# Shaping a minibinder for a fungal cytochrome b5 domain protein

The target, a fungal cytochrome b5 heme-binding domain-containing protein: MSTLQLLLEQFKANPINWALAAILTYILRYFTISNKPPQIPAKHPEVLVFKNYTPVDLLPYNGENDSRILMGVNGSVYDVTQGRNFYGPGSPYANFAGHDASRGLAKNSFDEDMMVDPHGPIDKLEDLEADDWQSLKEWENLFAGKYLLVGKLVENHSK

The starting minibinder, with 78 residues: LEELIIRRAERMQERIAKLSKKARKSGSIKSKMRAAELHLAFHEIIKALEKQFGGNPKSKKRIKKMRKRNMFLMADLN

This is the structural model for those sequences.
């Protein structure tokens, strides 16, 4: 019997290998239970948990007060946390973090005057021209393809 | 005159776009943030063009197109 065959027998008999397999099986079972059945087919790519947010509800989700970053886009709310380098504190788009960004995206501007007072009514966007709506639509498509939809933007008094 | 200034801004944007795409392809967060700073600086140039030439409808349309492109290119960095 070669030394190599003896070592292979010892490797197969090693209880730590069986313990690792059991741990892997437990992790897979736990992960399967946590994830539930496979995700719903693409025809309804909606978030399984959907929540209403007011403009005031968004304010803490700015990457500073909360690690999550939420942003309003055309009446929808997206989790843009994975884009923290661009929406987080001190970053290029930080003005939009925790705010309704619809006007800024429609006008292709990140200037501070693109956002209305979050304690007031949601910006109705009644002054947008056809070009502005086209831009907002393009941004909405970009966000829908890149970030997690987590809810709807609703008026402060409607909670 | 006005045309020459706007054409130069459009050429500058094309050079910034090439640098921005190169930064995006590199995957380097440092390069991406430097490219983002270029887009922020160019946004200020766009604002100046709008103030100076926004009264001319033809120029306004070209400047608006530059503003849109600048913002989408910066978004592509993340």
């Amino acid at each position: 019997m070669s030394t190599l065959q003896l070592l292979l027998e010892q490797f197969k008999a090693n209880p730590i290998n069986w313990a690792l397999a059991a741990i892997l099986t437990y992790i897979l079972r736990y992960f399967t239970i946590s994830n539930k059945p496979p995700q719903i087919p693409a025809k309804h790519p909606e978030v399984l948990v959907f929540k209403n947010y007011t403009p005031v509800d968004l304010l803490p989700y700015n990457g500073e007060n909360d690690s999550r970053i939420l942003m309003g886009v055309n009446g929808s709310v997206y989790d843009v946390t994975q884009g923290r380098n661009f929406y987080g504190p001190g970053s290029p788009y930080a003005n939009f973090a925790g705010h309704d960004a619809s006007r800024g995206l429609a006008k292709n501007s990140f200037d501070e005057d693109m956002m209305v007072d979050p304690h007031g009514p949601i910006d109705k966007l009644e002054d947008l021209e056809a070009d502005d709506w086209q831009s907002l639509k393009e941004w909405e498509n970009l966000f829908a393809g890149k970030y997690l939809l987590v809810g709807k933007l609703v008026e402060n008094h409607s909670k | 005159l006005e045309e020459l200034i706007i054409r130069r801004a459009e050429r500058m944007q094309e050079r910034i776009a090439k640098l921005s795409k190169k930064a995006r392809k590199s995957g380097s967060i440092k390069s991406k943030m430097r490219a983002a700073e270029l887009h922020l600086a160019f946004h200020e140039i766009i604002k100046a063009l709008e103030k100076q030439f926004g009264g001319n409808p033809k120029s306004k349309k070209r400047i608006k197109k530059m503003r849109k492109r600048n913002m989408f290119l910066m978004a592509d960095l993340n």

The target's site combines aromatic residues, including F86, Y93, F110 and W139, with charged ones such as D111, E138 and K146. The binder initially meets it with helices 2 and 3. All structures and changes in binding described here are computed, not measured.

Each candidate makes several replacements in the template, the best binder so far, so an outcome belongs to the whole set.

## Helix 3 and the aromatic surface

Candidate 1 changes F to M at position 72, A to F at 75 and N to P at 78. Binding is predicted to improve.

On helix 3, the binder's A75 packs only against target W139, whereas F75 also reaches Y87, Y93 and F96, plausibly filling an aromatic hollow. Binder M72 stays against target W139, and the terminal P78 gives up a hydrogen bond to target Y147 but meets Y93. This becomes the template.

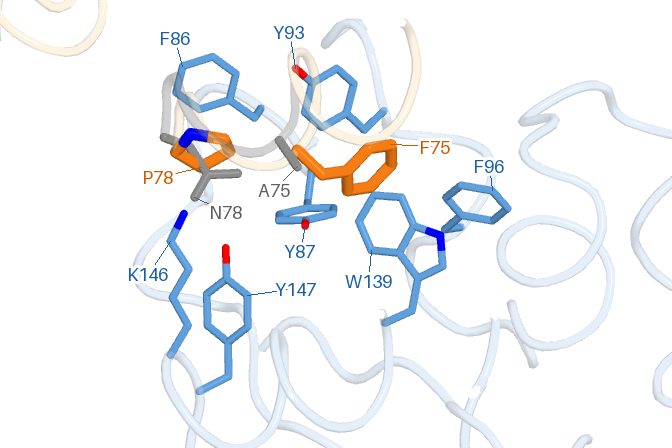
A to F at 75 and N to P at 78, with old side chains gray, new ones orange and target residues, including Y93 and W139, blue. In every panel, a dashed line is a polar contact in that particular model; only those that persist from model to model count as bonds in the text.

Where candidate 2 changes L to I at position 19, S to K at 28 and A to V at 36, predicted affinity climbs.

Binder positions 19 and 28 make no lasting target contact before or after. On helix 2, V36 meets target F86, P92 and Y93 as alanine does, perhaps more snugly. Elsewhere, binder D76 gains a salt bridge to target K146. All three replacements are carried forward.

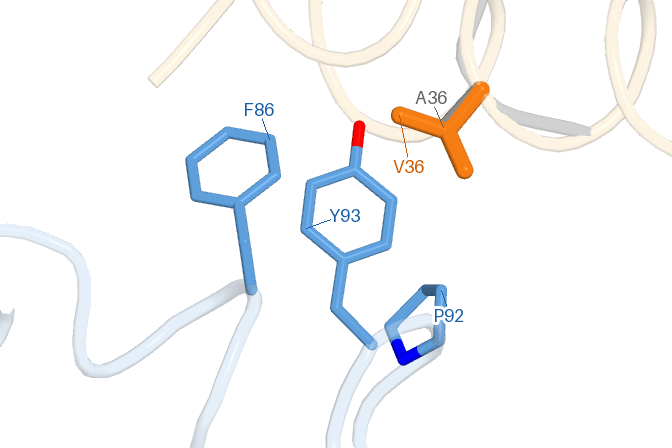
A to V at 36 beside target F86, P92 and Y93, with the old binder laid onto the new pose.

Candidate 3, bearing M to F at position 33, M to Y at 72 and F to L at 75, is predicted to underperform the template.

The binder's F33 adds target N85, and its Y72 exchanges target E138 for L142. Binder L75 loses target Y87 and F96, suggesting that leucine cannot span the hollow. The template stays.

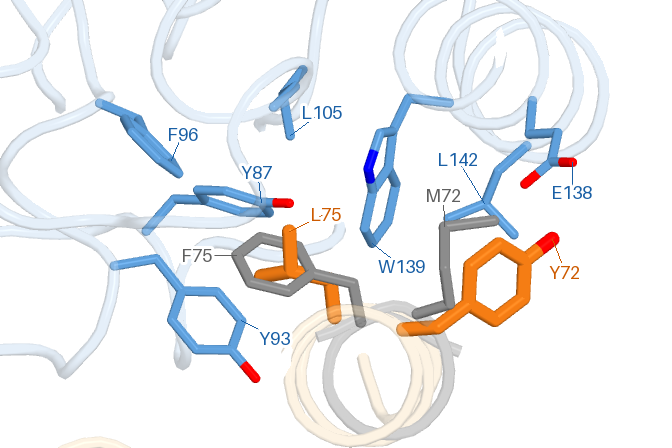
F to L at 75 and M to Y at 72, near target Y87, F96 and W139.

Candidate 4 changes R to G at position 8, R to H at 15 and M to Q at 71, leaving the modelled hold far looser.

Neither helix 1 position has a steady partner before or after. Binder M71 lies among target F96, L105, N108, S109, F110 and W139, while Q71 keeps only N108 and W139. A polar amide probably suits this largely nonpolar pocket poorly.

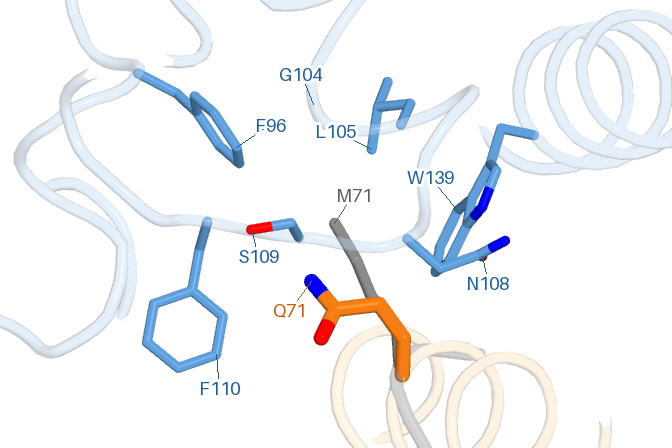
M to Q at 71, among target F96, N108, F110 and W139.

Candidate 5 tests I to N at position 29, R to W at 67 and M to L at 74, which greatly hurts predicted binding.

In the template, binder I29 rests on target N85 and F86, binder R67 hydrogen-bonds to the backbone of target N108, and binder M74 lies against target Y93 and F110. The candidate cannot be placed reliably, so the fate of these contacts is unknown.

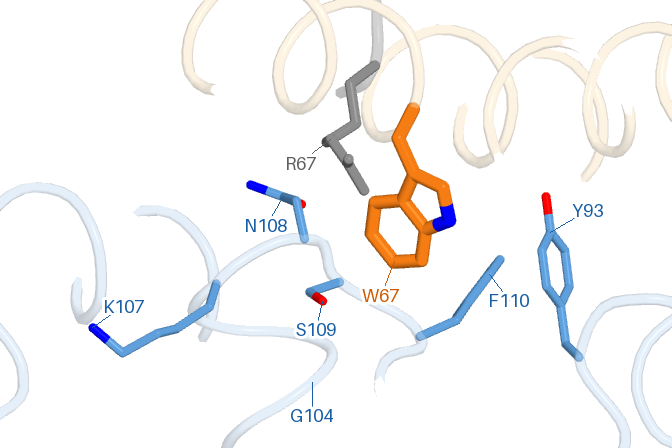
R to W at 67, near target N108 and S109.

## Where helices 2 and 3 share the site

For candidate 6, with M to I at position 33 and L to D at 40, computed binding deteriorates sharply.

The binder's I33 loses methionine's contacts with target F86 and P92. Its D40 only grazes target P92, whereas leucine rests on F110. A shorter branched chain and a carboxylate seem to weaken the nonpolar face of helix 2.

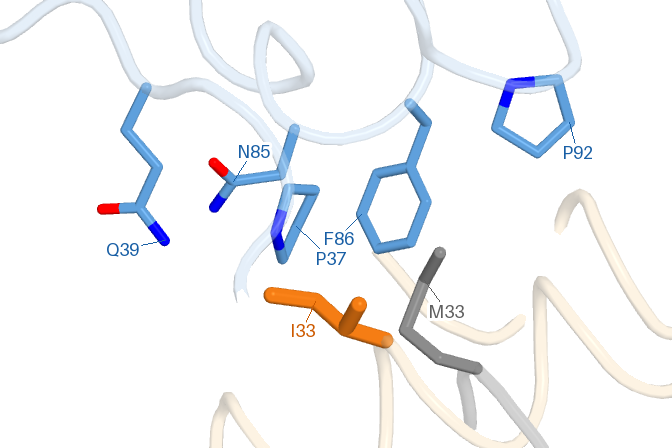
M to I at 33, near target F86 and P92.

Where candidate 7 changes R to E at position 8, I to L at 29 and F to H at 75, predicted affinity falls steeply.

No dependable model of the complex emerges. Polar histidine may be a poor substitute for binder F75 among the target's rings, but there are no new contacts to confirm this.

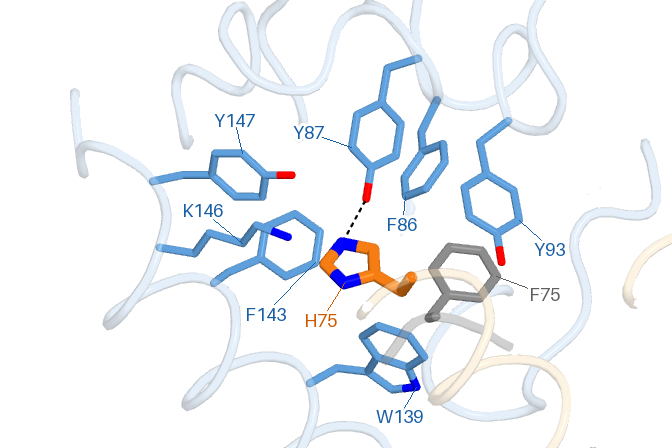
F to H at 75, near target Y87, Y93 and W139.

Candidate 8, bearing R to M at position 8, V to L at 36 and H to I at 43, is expected to fall far short of the template.

Its placement is also uncertain. Binder V36 sits against target F86, P92 and Y93, and binder H43 against target F110. Leucine might crowd the former spot, though this is conjecture.

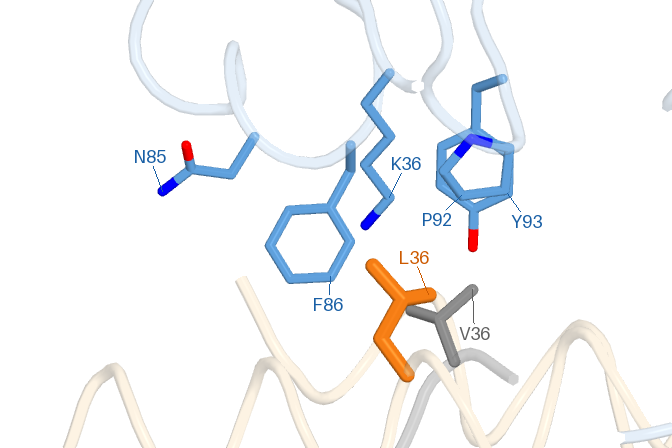
V to L at 36, near target F86, P92 and Y93.

Candidate 9 changes H to S at position 43 and P back to N at 78, leaving the predicted hold looser.

The small binder S43 no longer reaches target F110. Binder N78 recovers its hydrogen bond to target Y147 but loses Y93. The binder shifts, and helix 2 sheds packing on target F86 and Y93, which may outweigh the restored bond.

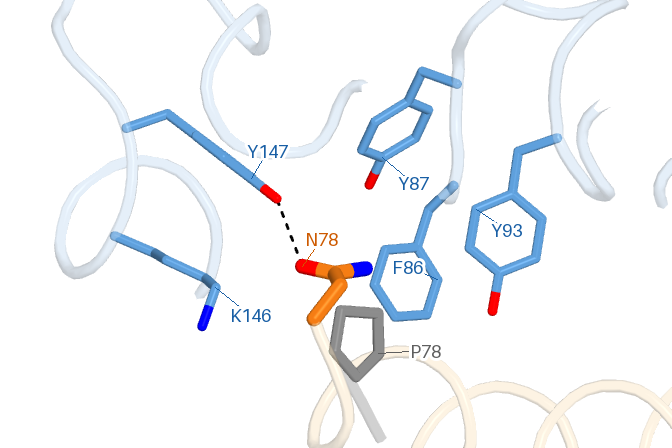
P to N at 78, near target F86, Y93 and Y147.

## The charged rim and its neighbours

Candidate 10 tests K to A at position 68 and L to F at 77, which badly hurts computed binding.

Binder K68 forms a salt bridge with target E138 and lies along N108 and S135; alanine merely brushes N108. Binder F77 meets target F86 more fully, but binder D76 loses its bridge to target K146. The lost charge pairs may contribute.

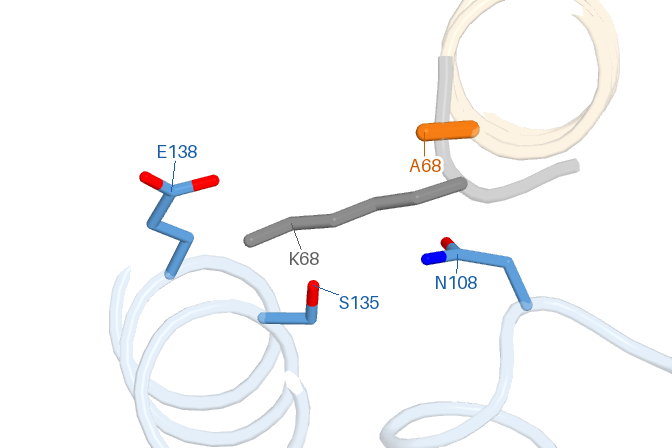
K to A at 68, near target N108, S135 and E138.

For candidate 11, with E to K at position 37, I to F at 45 and D to R at 76, predicted binding persists about unchanged.

The charge reversals remove salt bridges to target K36 and K146, suggesting that these are dispensable or offset, perhaps by binder R76 settling against target L142. Binder position 45 has no steady contact either way. Candidate 2 remains the template.

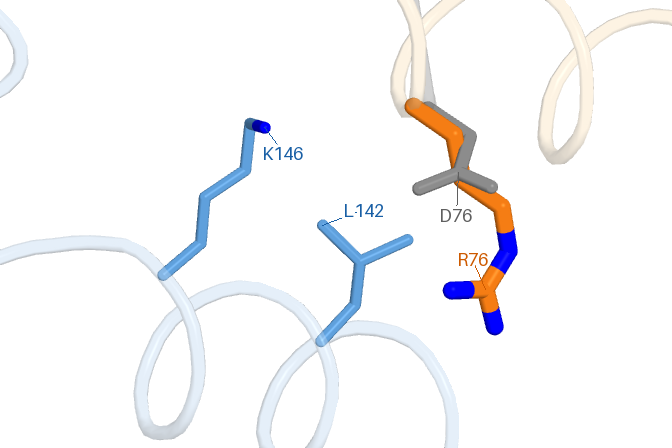
D to R at 76, near target L142 and K146.

Where candidate 12 changes I to L at position 29 and H to M at 43, predicted affinity climbs steeply.

Binder L29 keeps isoleucine's target partners, N85 and F86. Binder M43 leaves target F110 and only skims N108, while binder L38 gains target F31. These modest differences do not explain so large a gain. This becomes the template.

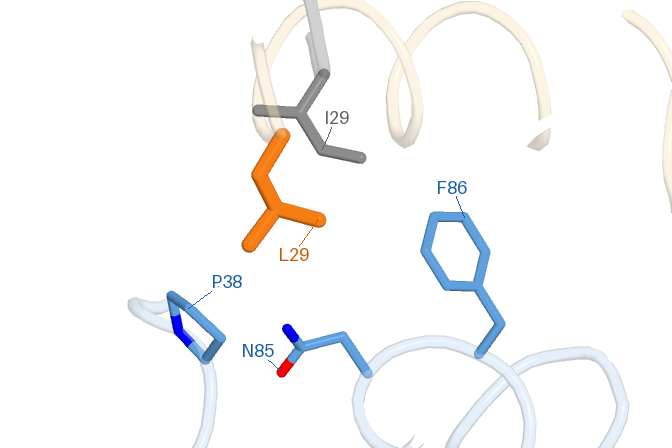
I to L at 29, near target N85 and F86.

Candidate 13, bearing L to K at position 1, K to M at 68 and M to L at 71, is predicted to trail the template by a wide margin.

Binder position 1 loses a faint contact with target Q10. Binder M68 retains lysine's packing but cannot form its salt bridge to target E138. Binder L71 loses target F96 and S109, so nonpolar character alone seems insufficient there.

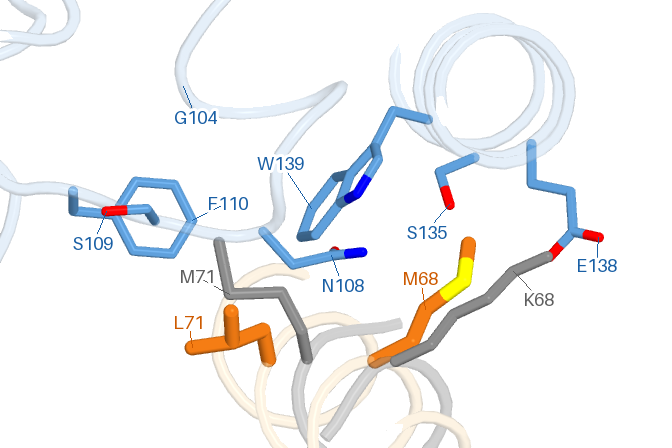
M to L at 71 and K to M at 68, near target F110, E138 and W139.

## The target's N-terminal helices

Candidate 14 changes A to F at position 35, E to I at 37 and A to W at 41, leaving the modelled hold much looser.

Binder F35, like alanine, finds no steady partner. Binder position 37 moves from target F31 to I27, while binder W41 loses alanine's contact with that isoleucine. The binder shifts, possibly to accommodate the bulk, and its L29 leaves target N85 and F86.

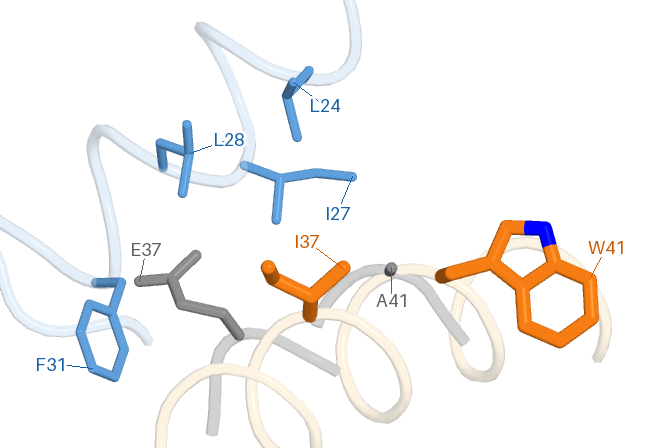
A to W at 41 and E to I at 37, near target I27 and F31.

## The pockets around target W139

Candidate 15 tests M to Q at position 33, M to W at 71 and F to L at 75, which severely hurts predicted binding.

Binder Q33 keeps target F86 but loses P92. Binder W71 retains methionine's partners, although its rigid ring need not fit them equally well. Binder L75 again misses target Y87 and F96, and here F110 too, consistent with an underfilled hollow.

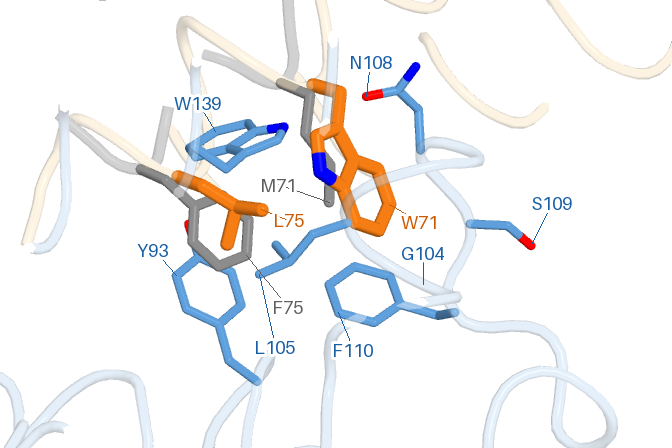
M to W at 71 and F to L at 75, near target Y93, F110 and W139.

For candidate 16, with L to Y at position 29, F to H at 75 and L to I at 77, binding is expected to deteriorate greatly.

Binder Y29 leaves target N85 and F86 for K36, and binder I77 loses a slight contact with target F86. Binder H75 hydrogen-bonds to target Y87 and Y147 but gives up F96 and F110. The new bonds apparently cannot repay the lost packing.

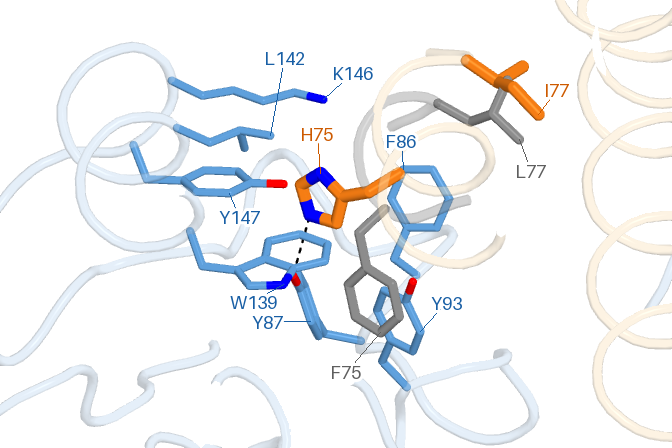
F to H at 75 and L to I at 77, near target F86, Y87 and Y147.

## The whole interface

Candidate 12 is the best design, with a confidently modelled interface and predicted binding far better than at the start. It carries I19, K28, L29, V36, M43, M72, F75 and P78.

Its sequence: LEELIIRRAERMQERIAKISKKARKSGKLKSKMRAVELHLAFMEIIKALEKQFGGNPKSKKRIKKMRKRNMMLMFDLP

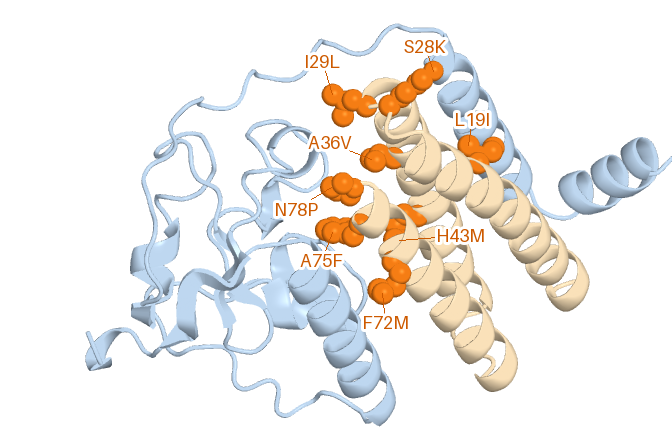
The final complex, with the target pale blue, the binder pale orange and side chains that differ from the start as orange spheres.

Although no replacement is tested alone, the predictions favor a binder with phenylalanine at 75 and flexible methionine at 71, both against target W139 and its aromatic neighbours. They also favor nonpolar binder residues L29, M33, V36, L40 and P78 across the surface formed by target F86, P92, Y93 and F110. Binder M43 accompanies L29 in the largest gain, for unclear reasons. At the rim, the favored binder keeps K68 paired with target E138 and R67 bonded to target N108, while its charges at 37 and 76 appear negotiable.

The predictions argue against binders with leucine or histidine at 75; glutamine, leucine or tryptophan at 71; aspartate at 40; a neutral residue at 68; or large rings at 35 and 41 together.